# Fitting a minibinder to a DNA repair protein

A leucine sits among asparagines, a glutamine and several charged side chains on the surface of methylated-DNA--[protein]-cysteine S-methyltransferase from Pediococcus. That greasy spot and its polar surroundings are the site for an 80-residue minibinder. Every structure and outcome here is a computed prediction rather than a measurement.

Target sequence: MEAYYTRIFANQSEYYLISTQKGLLFVGSPNADLKEVEKFYPDIDLIESDEFNQDAATQIIDYLNGKRDNFNLKLDIESGTKLQQEVWNNLQLIPRGTTVTYTELAKRVGHPDAVRAVASAVGKNPLMVVIPCHRVIRKDGSVGEYRGGSAMKRRLLAMESGTKL

Starting binder: MKSFSEIFKDPANTEKLVERLRQRLGGEDGRRFAEAMEAAAREKPGKEYFNALVQAAQQLLSPRNMERLMDILLELQDEQ

Co-folded model of the target and the binder:
Amino acid sequence: MEAYYTRIFANQSEYYLISTQKGLLFVGSPNADLKEVEKFYPDIDLIESDEFNQDAATQIIDYLNGKRDNFNLKLDIESGTKLQQEVWNNLQLIPRGTTVTYTELAKRVGHPDAVRAVASAVGKNPLMVVIPCHRVIRKDGSVGEYRGGSAMKRRLLAMESGTKL
Amino acid sequence: MKSFSEIFKDPANTEKLVERLRQRLGGEDGRRFAEAMEAAAREKPGKEYFNALVQAAQQLLSPRNMERLMDILLELQDEQ
């Protein structure tokens, strides 16, 4: 699969963005190696180019800088298991400034008894930031794990709720 | 338990959704969303309908109307 990557800088961190002609495919972890994407797409063929990434780059930078509330982007998310697809679609319905628990998300995707499998699907979200997996928290209110690190997850949640820290 | 996407394999639930959207979502964004989901009901079965719902909600709905949409989806799920 041919995909086009670029690098952006926001909030003192570097992010790789990767798109196909169908849309945004992958958002890299802050300061991570480009090879991170191979854990999600083992057979990816990467071409360095800003092509297909300009809209995503602008919107993600603006969001991370607090200048944008939502995204208007084409996403290439046709991969993944049936459960992963259900989870990633349901993540997109969590409003900015709100959260849900992993237990509640498991109910929404029709698998209330499979919370660990749902949490695994949340963690395998290829489009962090844009598909808002940071809005899922533990029942006790703790933030849990996040591919970008728990500090980034707390920062995104605080920004979205209007809380400064 | 049925997922939100499995609910819409039954066209009666699609009809209930559109009716409740028109009753409970406000504003121009709510009206545009209800119209989009009514139009999608004629062309998109099951899983494709839910995918269209997610895309339209992200593009059109204010946070307030997104919360109302979520309430409706949860009610439909509980009625299954």
């Amino acid at each position: 699969m041919e995909a086009y990557y670029t690098r952006i800088f926001a909030n003192q961190s570097e992010y790789y963005l990767i798109s196909t002609q169908k849309g945004l495919l992958f958002v890299g972890s802050p300061n991570a190696d480009l090879k991170e994407v191979e854990k999600f797409y083992p057979d990816i063929d990467l071409i360095e180019s800003d092509e297909f990434n300009q809209d995503a780059a602008t919107q993600i930078i603006d969001y991370l800088n607090g200048k944008r509330d939502n995204f208007n982007l084409k996403l290439d998310i046709e991969s993944g298991t049936k459960l992963q697809q259900e989870v990633w679609n349901n993540l997109q319905l969590i409003p900015r400034g709100t959260t849900v628990t992993y237990t509640e998300l498991a109910k929404r995707v029709g698998h209330p008894d499979a919370v660990r499998a749902v949490a695994s699907a949340v963690g395998k979200n290829p489009l962090m930031v844009v598909i808002p997996c940071h809005r899922v928290i533990r029942k006790d209110g703790s933030v849990g794990e996040y591919r970008g690190g728990s500090a980034m997850k707390r920062r995104l949640l605080a920004m979205e709720s209007g809380t400064k820290l | 338990m049925k997922s939100f996407s499995e609910i819409f394999k039954d066209p009666a639930n699609t009809e209930k959704l559109v009716e409740r959207l028109r009753q409970r979502l406000g504003g121009e964004d709510g009206r545009r969303f209800a119209e989009a989901m009514e139009a999608a009901a004629r062309e998109k079965p099951g899983k494709e309908y839910f995918n269209a719902l997610v895309q339209a909600a992200q593009q059109l709905l204010s946070p307030r109307n997104m919360e109302r949409l979520m309430d409706i989806l949860l009610e439909l799920q509980d009625e299954q």

Binder helices 4 and 5 surround the leucine, target L93, with F50, V54, M66 and M70. The binder's N-terminal loop and helix 1 lie against target E86 and the stretch from K107 to P112. Each trial makes substitutions in the parent sequence, meaning the best design so far, and is compared with it.

## The N-terminus and the helices around target L93

Binder S3, in the N-terminal loop, rests against target V109, while M66 in helix 5 covers target L93 and P95. Is it true that S3H/M66W costs binding? It is: predicted binding drops sharply. The binder no longer has a reliable placement, so the contacts cannot say which substitution is responsible.

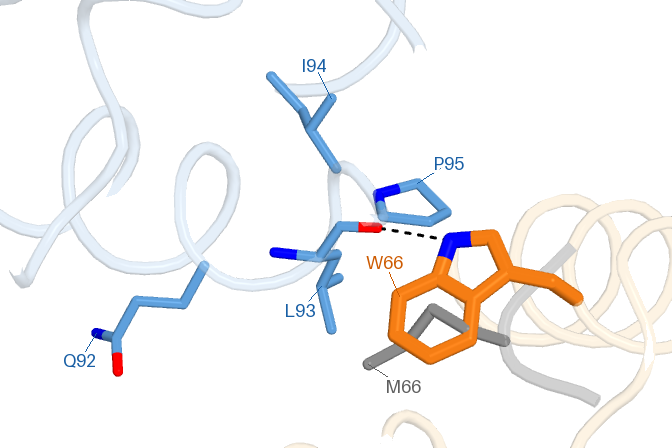
Binder M66W beside target L93 and P95, with the old side chain in gray, the new one in orange and target residues in blue. Here and below, any dashes link polar atoms that lie close in one sampled model; the text goes by what most predictions agree on, which may be fewer bonds.

In helix 4, binder F50 lies on target L93. How does F50K change binding? It erodes predicted binding badly. The lysine forms a salt bridge with target E86 and touches N89, while binder S3 and F4 each lose a contact. A charge pair exposed to water is probably poor compensation for uncovering the leucine.

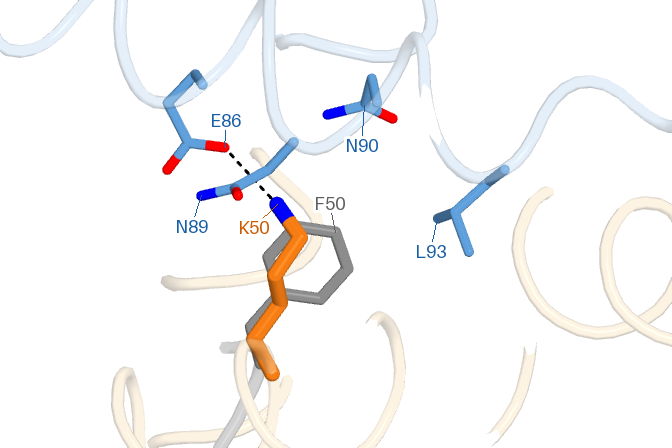
Binder F50K with target E86, N89, N90 and L93.

Further along helix 4, binder Q58 leans on target Q92 and hydrogen-bonds to its backbone. Could Q58L boost affinity? No, modelled binding stays about level, and the parent sequence stands. Leucine keeps the packing without the hydrogen bond, suggesting that this bond is worth little. Elsewhere, binder F50 gains target N90 and binder M66 loses target L93.

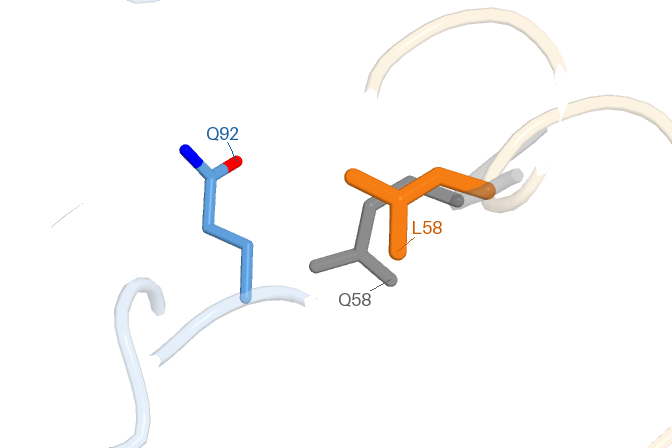
Binder Q58L next to target Q92.

Back at binder S3, the neighbor of target V109, does S3H cost binding on its own? Yes, the predicted loss is large. Histidine keeps V109, reaches target E86 and hydrogen-bonds to N90, but binder F4 comes off target R108 and binder S5 loses its bond to E86. The ring seems to win its contacts by displacing the start of helix 1.

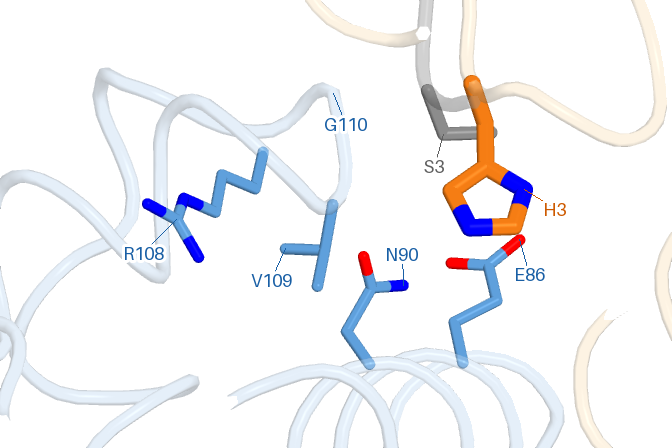
Binder S3H among target E86, N90, R108 and V109.

Binder E6, in helix 1, only grazes target K82. What happens when it changes along with the serine beside target V109, in S3H/E6W? Computed binding falls far below that of the parent sequence. No dependable complex emerges, and since S3H is damaging alone, the tryptophan's share is unclear.

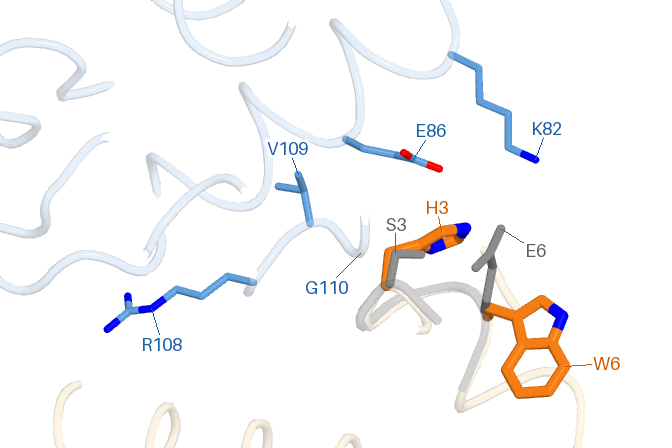
Binder S3H/E6W with target K82, E86 and V109.

Could S3T, at that same contact with target V109, strengthen binding? Yes, it is predicted to, and it enters the parent sequence. Threonine settles against target E86. Binder F4 trades its backbone hydrogen bond with target R108 for one with E86 and also touches N90. Binder M1 gains target G110, while binder D78 loses its salt bridge to target K107. One extra methyl group may be enough to reseat the N-terminus without the disruption of a ring.

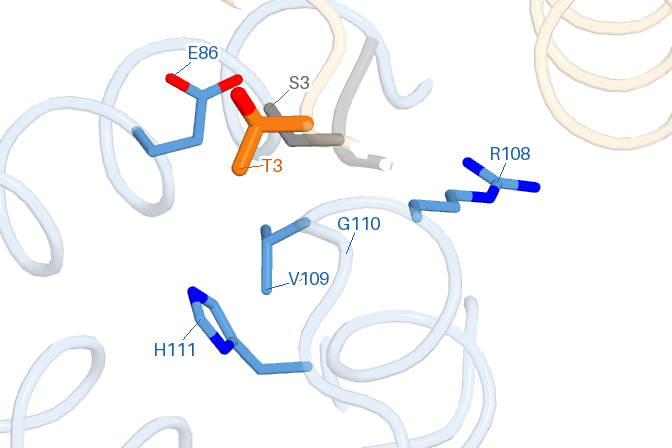
Binder S3T with target E86, R108, V109 and G110.

## The surface from target N89 to R108

Binder V54, in helix 4, nestles among target N89, Q92 and L93. Is it true that V54Y sacrifices binding? It is, and by a wide predicted margin. Tyrosine keeps all three neighbors and adds a hydrogen bond to N89, yet the backbones of binder F4 and S5 both lose their bonds to target E86. Bulk at the center may lever the edge of the interface out of place.

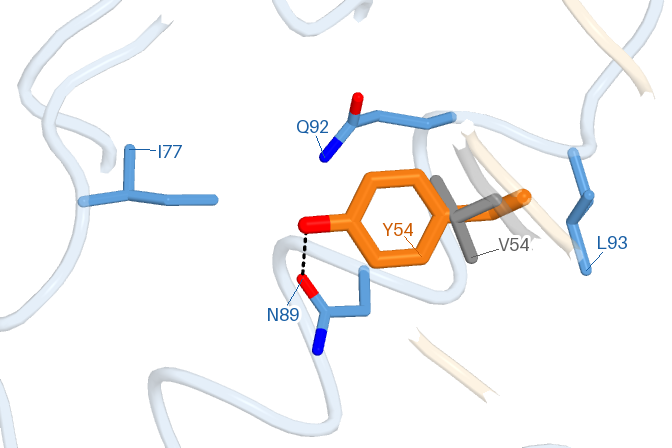
Binder V54Y with target I77, N89, Q92 and L93.

Binder M66 spans target L93 and P95. What does M66L do to binding? It leaves predicted binding much as it is, so methionine stays. Leucine touches both residues too, although binder M1 slips off target K107. Either of these similarly sized hydrophobic side chains appears able to cover the patch.

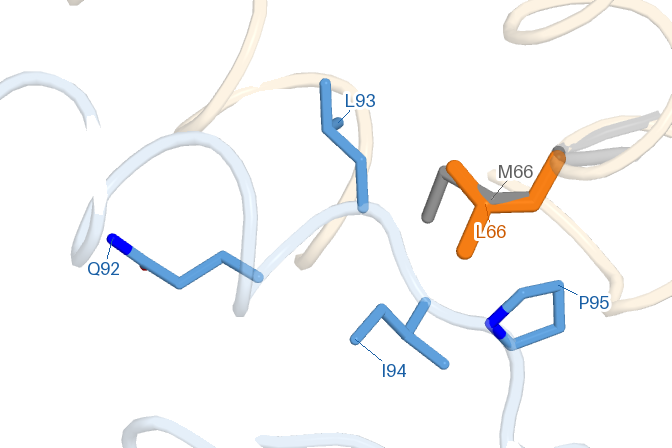
Binder M66L against target Q92 through P95.

One turn along helix 5, binder M70 bridges target L93 and R108. Could M70I improve affinity? No, it is expected to reduce it greatly. Isoleucine holds L93 but misses R108, and the binder S5 backbone loses its bond to target E86. Methionine's long, flexible chain probably covers a distance that a shorter, branched one cannot.

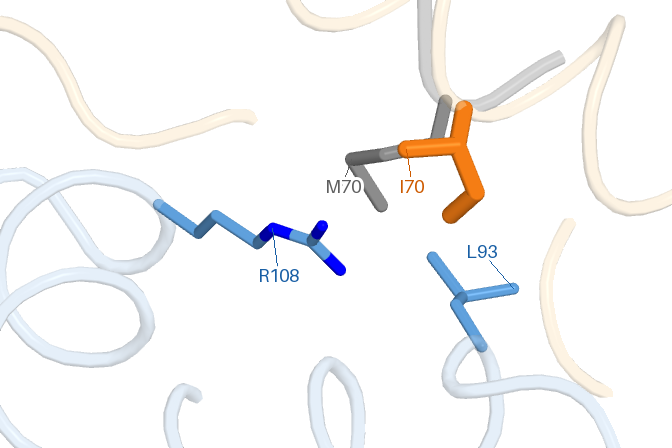
Binder M70I with target L93 and R108.

Binder F4, in helix 1, touches target N90 and R108 and bonds to E86 through its backbone, while binder M66 sits over target L93 and P95. Does F4L/M66D give up binding? Yes, a great deal of it in the prediction. The binder cannot be placed with confidence. Burying a carboxylate against leucine and proline is a plausible cause, but losing the phenylalanine ring may matter too.

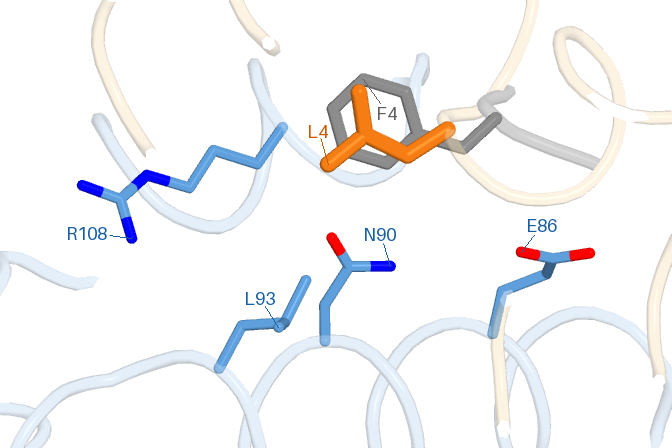
Binder F4L with target E86, N90, L93 and R108.

Binder L74, in helix 5, just brushes target E104 and R108. How does L74Y affect binding? It severely weakens modelled binding. There is no trustworthy arrangement from which to read contacts, though one possibility is that a large ring with a polar tip fits poorly here.

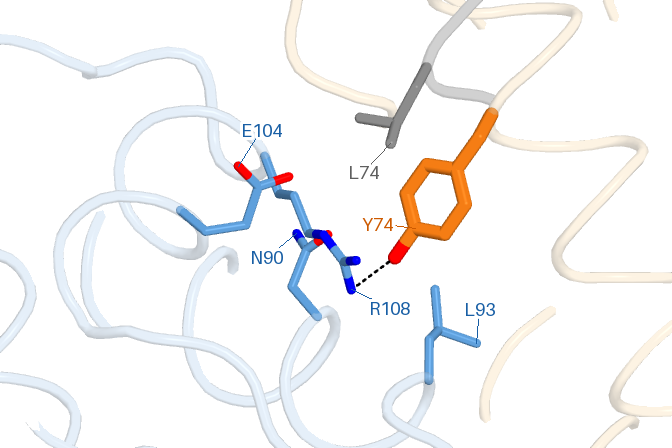
Binder L74Y near target L93, E104 and R108.

## The rim and the flanks of helices 4 and 5

At the chain's ends, binder M1 lies against target K107, G110 and P112, while binder D78 in helix 5 now has no lasting partner. Could M1Y/D78Y tighten binding? No, predicted binding declines. Y1 keeps G110 and P112 but loses K107, Y78 finds nothing steady to hold, and the binder S5 backbone lets go of target E86. The rings seem to add bulk without useful contact, though their effects cannot be separated.

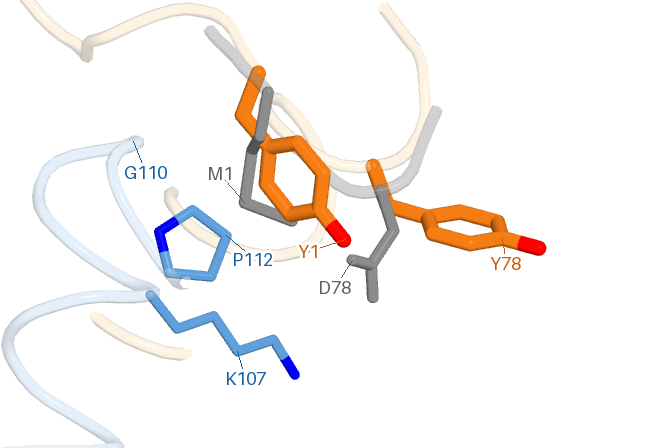
Binder M1Y/D78Y with target K107, G110 and P112.

Binder Q58 still touches target Q92 and bonds to its backbone. Is it true that Q58Y costs binding? No, computed binding is roughly retained, and the parent sequence is unchanged. Tyrosine touches target F71, Q92 and V130 and hydrogen-bonds to the V130 backbone, while binder L53 loses target L93. Gains at the rim may be offset at the center.

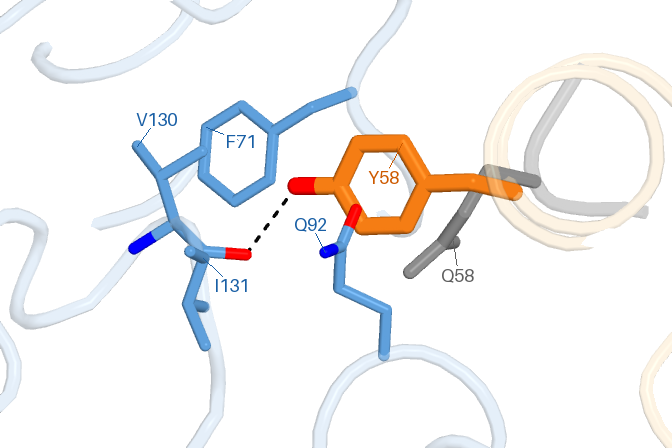
Binder Q58Y with target F71, Q92 and V130.

Binder K47, in helix 4, hydrogen-bonds to target Q85, and binder M66 covers target L93 and P95. What is the effect of K47L/M66L? It lowers predicted binding. L66 keeps both partners, but L47 merely skims target E86 and N89, and binder F4 and S5 lose their backbone bonds to E86. Because M66L alone is about neutral in this parent sequence, the likely cause is K47L, whose side chain cannot bond to Q85.

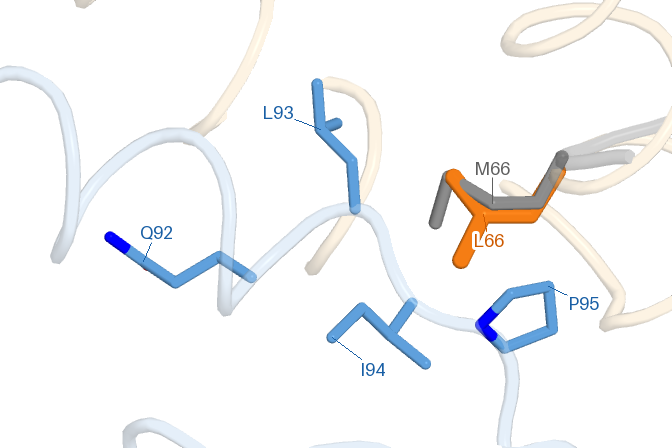
Binder M66L, one substitution of the pair, beside target L93 and P95.

Binder L53 in helix 4 touches target L93, and binder L74 lies at the fringe of target E104 and R108. Could L53I/L74F raise affinity? No, modelled affinity falls steeply. F74 does settle on R108, but I53 has no steady target contact. Binder Q77 also loses its bond to the R108 backbone, binder S5 its backbone bond to target E86, and binder M1 its contact with target K107. Less cover for L93, crowding by the ring, or both could be responsible.

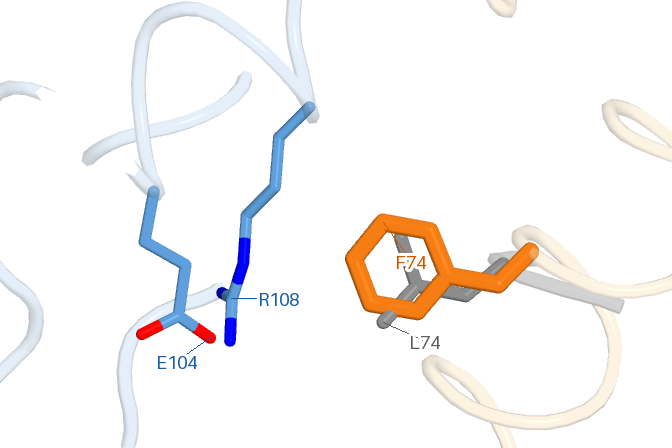
Binder L74F with target E104 and R108.

## The turn into helix 5 and the helix beyond

Binder Q59, in the loop after helix 4, makes only glancing contact with target N72. Would Q59P cost some binding? No, it gains predicted binding and joins S3T in the parent sequence. Proline rests against N72, and binder L74 now packs against target R108. Proline restricts the backbone, so it may hold the loop in a shape that seats helix 5 better.

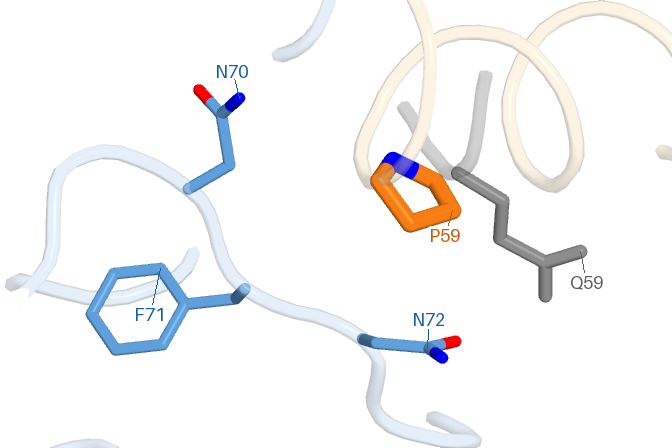
Binder Q59P with target N70, F71 and N72.

On either side of that loop, binder Q58 touches and hydrogen-bonds to target Q92, and binder P63 in helix 5 scarcely reaches target P95 and R96. How does Q58V/P63N change binding? It boosts predicted binding, and both substitutions are carried forward. Valine keeps only the packing with Q92, while asparagine lies against P95 and hydrogen-bonds to the R96 backbone. That new bond is an appealing explanation, but neither substitution is tested alone, so the credit belongs to the pair.

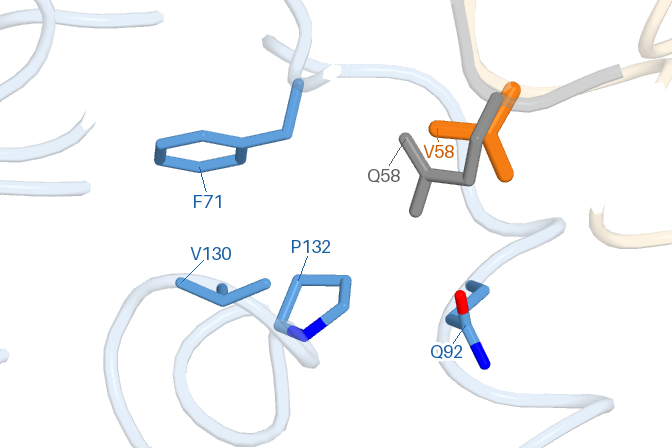
Binder Q58V with target F71, Q92, V130 and P132.

Binder L69, in helix 5, is only just within reach of target L93. Could L69V boost affinity? No, binding is expected to stay about level, and leucine remains. The shorter valine makes no persistent target contact, which suggests that the original touch contributes little.

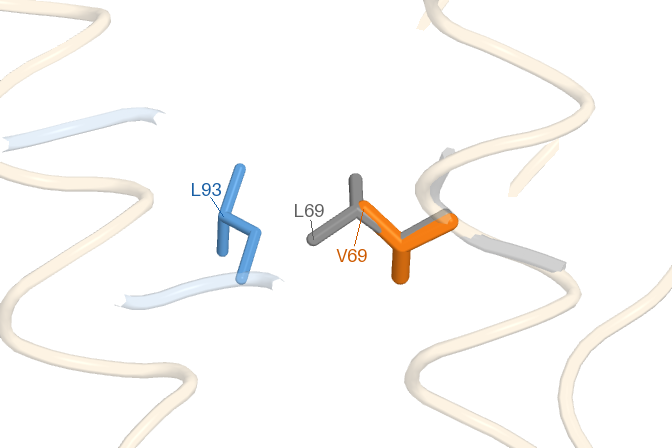
Binder L69V near target L93.

## The whole interface

The best design carries S3T/Q58V/Q59P/P63N. Its predicted binding is far better than that of the starting binder, and its interface is modelled with confidence.

Final sequence: MKTFSEIFKDPANTEKLVERLRQRLGGEDGRRFAEAMEAAAREKPGKEYFNALVQAAVPLLSNRNMERLMDILLELQDEQ

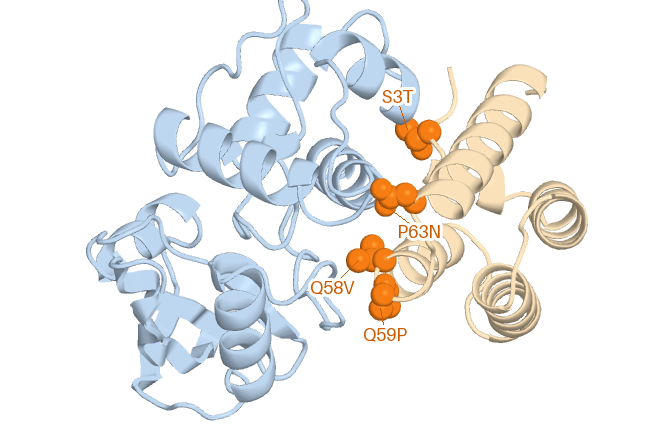
The final complex, with the target in pale blue, the binder in pale orange and side chains that differ from the start as orange spheres.

The predictions favor a close hydrophobic cover over target L93, built from binder F50, L53, V54, M66 and M70. They prefer phenylalanine to lysine at 50, compact valine to tyrosine at 54, and a methionine at 70 that also reaches target R108. Position 66 accepts methionine or leucine, and 74 fares best as leucine.

Around that center, they favor well-placed hydrogen bonds. A small threonine at binder position 3 goes with backbone bonds from F4 and S5 to target E86, and many weaker variants lose one or both. Lysine at 47 appears worth keeping, and the best design bonds binder N51 to target N89 and binder Q77 to the target R108 backbone. At the turn, the preference is for proline at 59 and for V58 together with N63, although 58 tolerates quite different side chains.

The predictions argue against charge over target L93, against rings at binder positions 3 and 54, and against tyrosine at 74. Above all, they discourage gaining a local contact at the expense of the rest of the interface: a new hydrogen bond or salt bridge can come with much weaker predicted binding when the leucine loses cover or helix 1 loses its hold.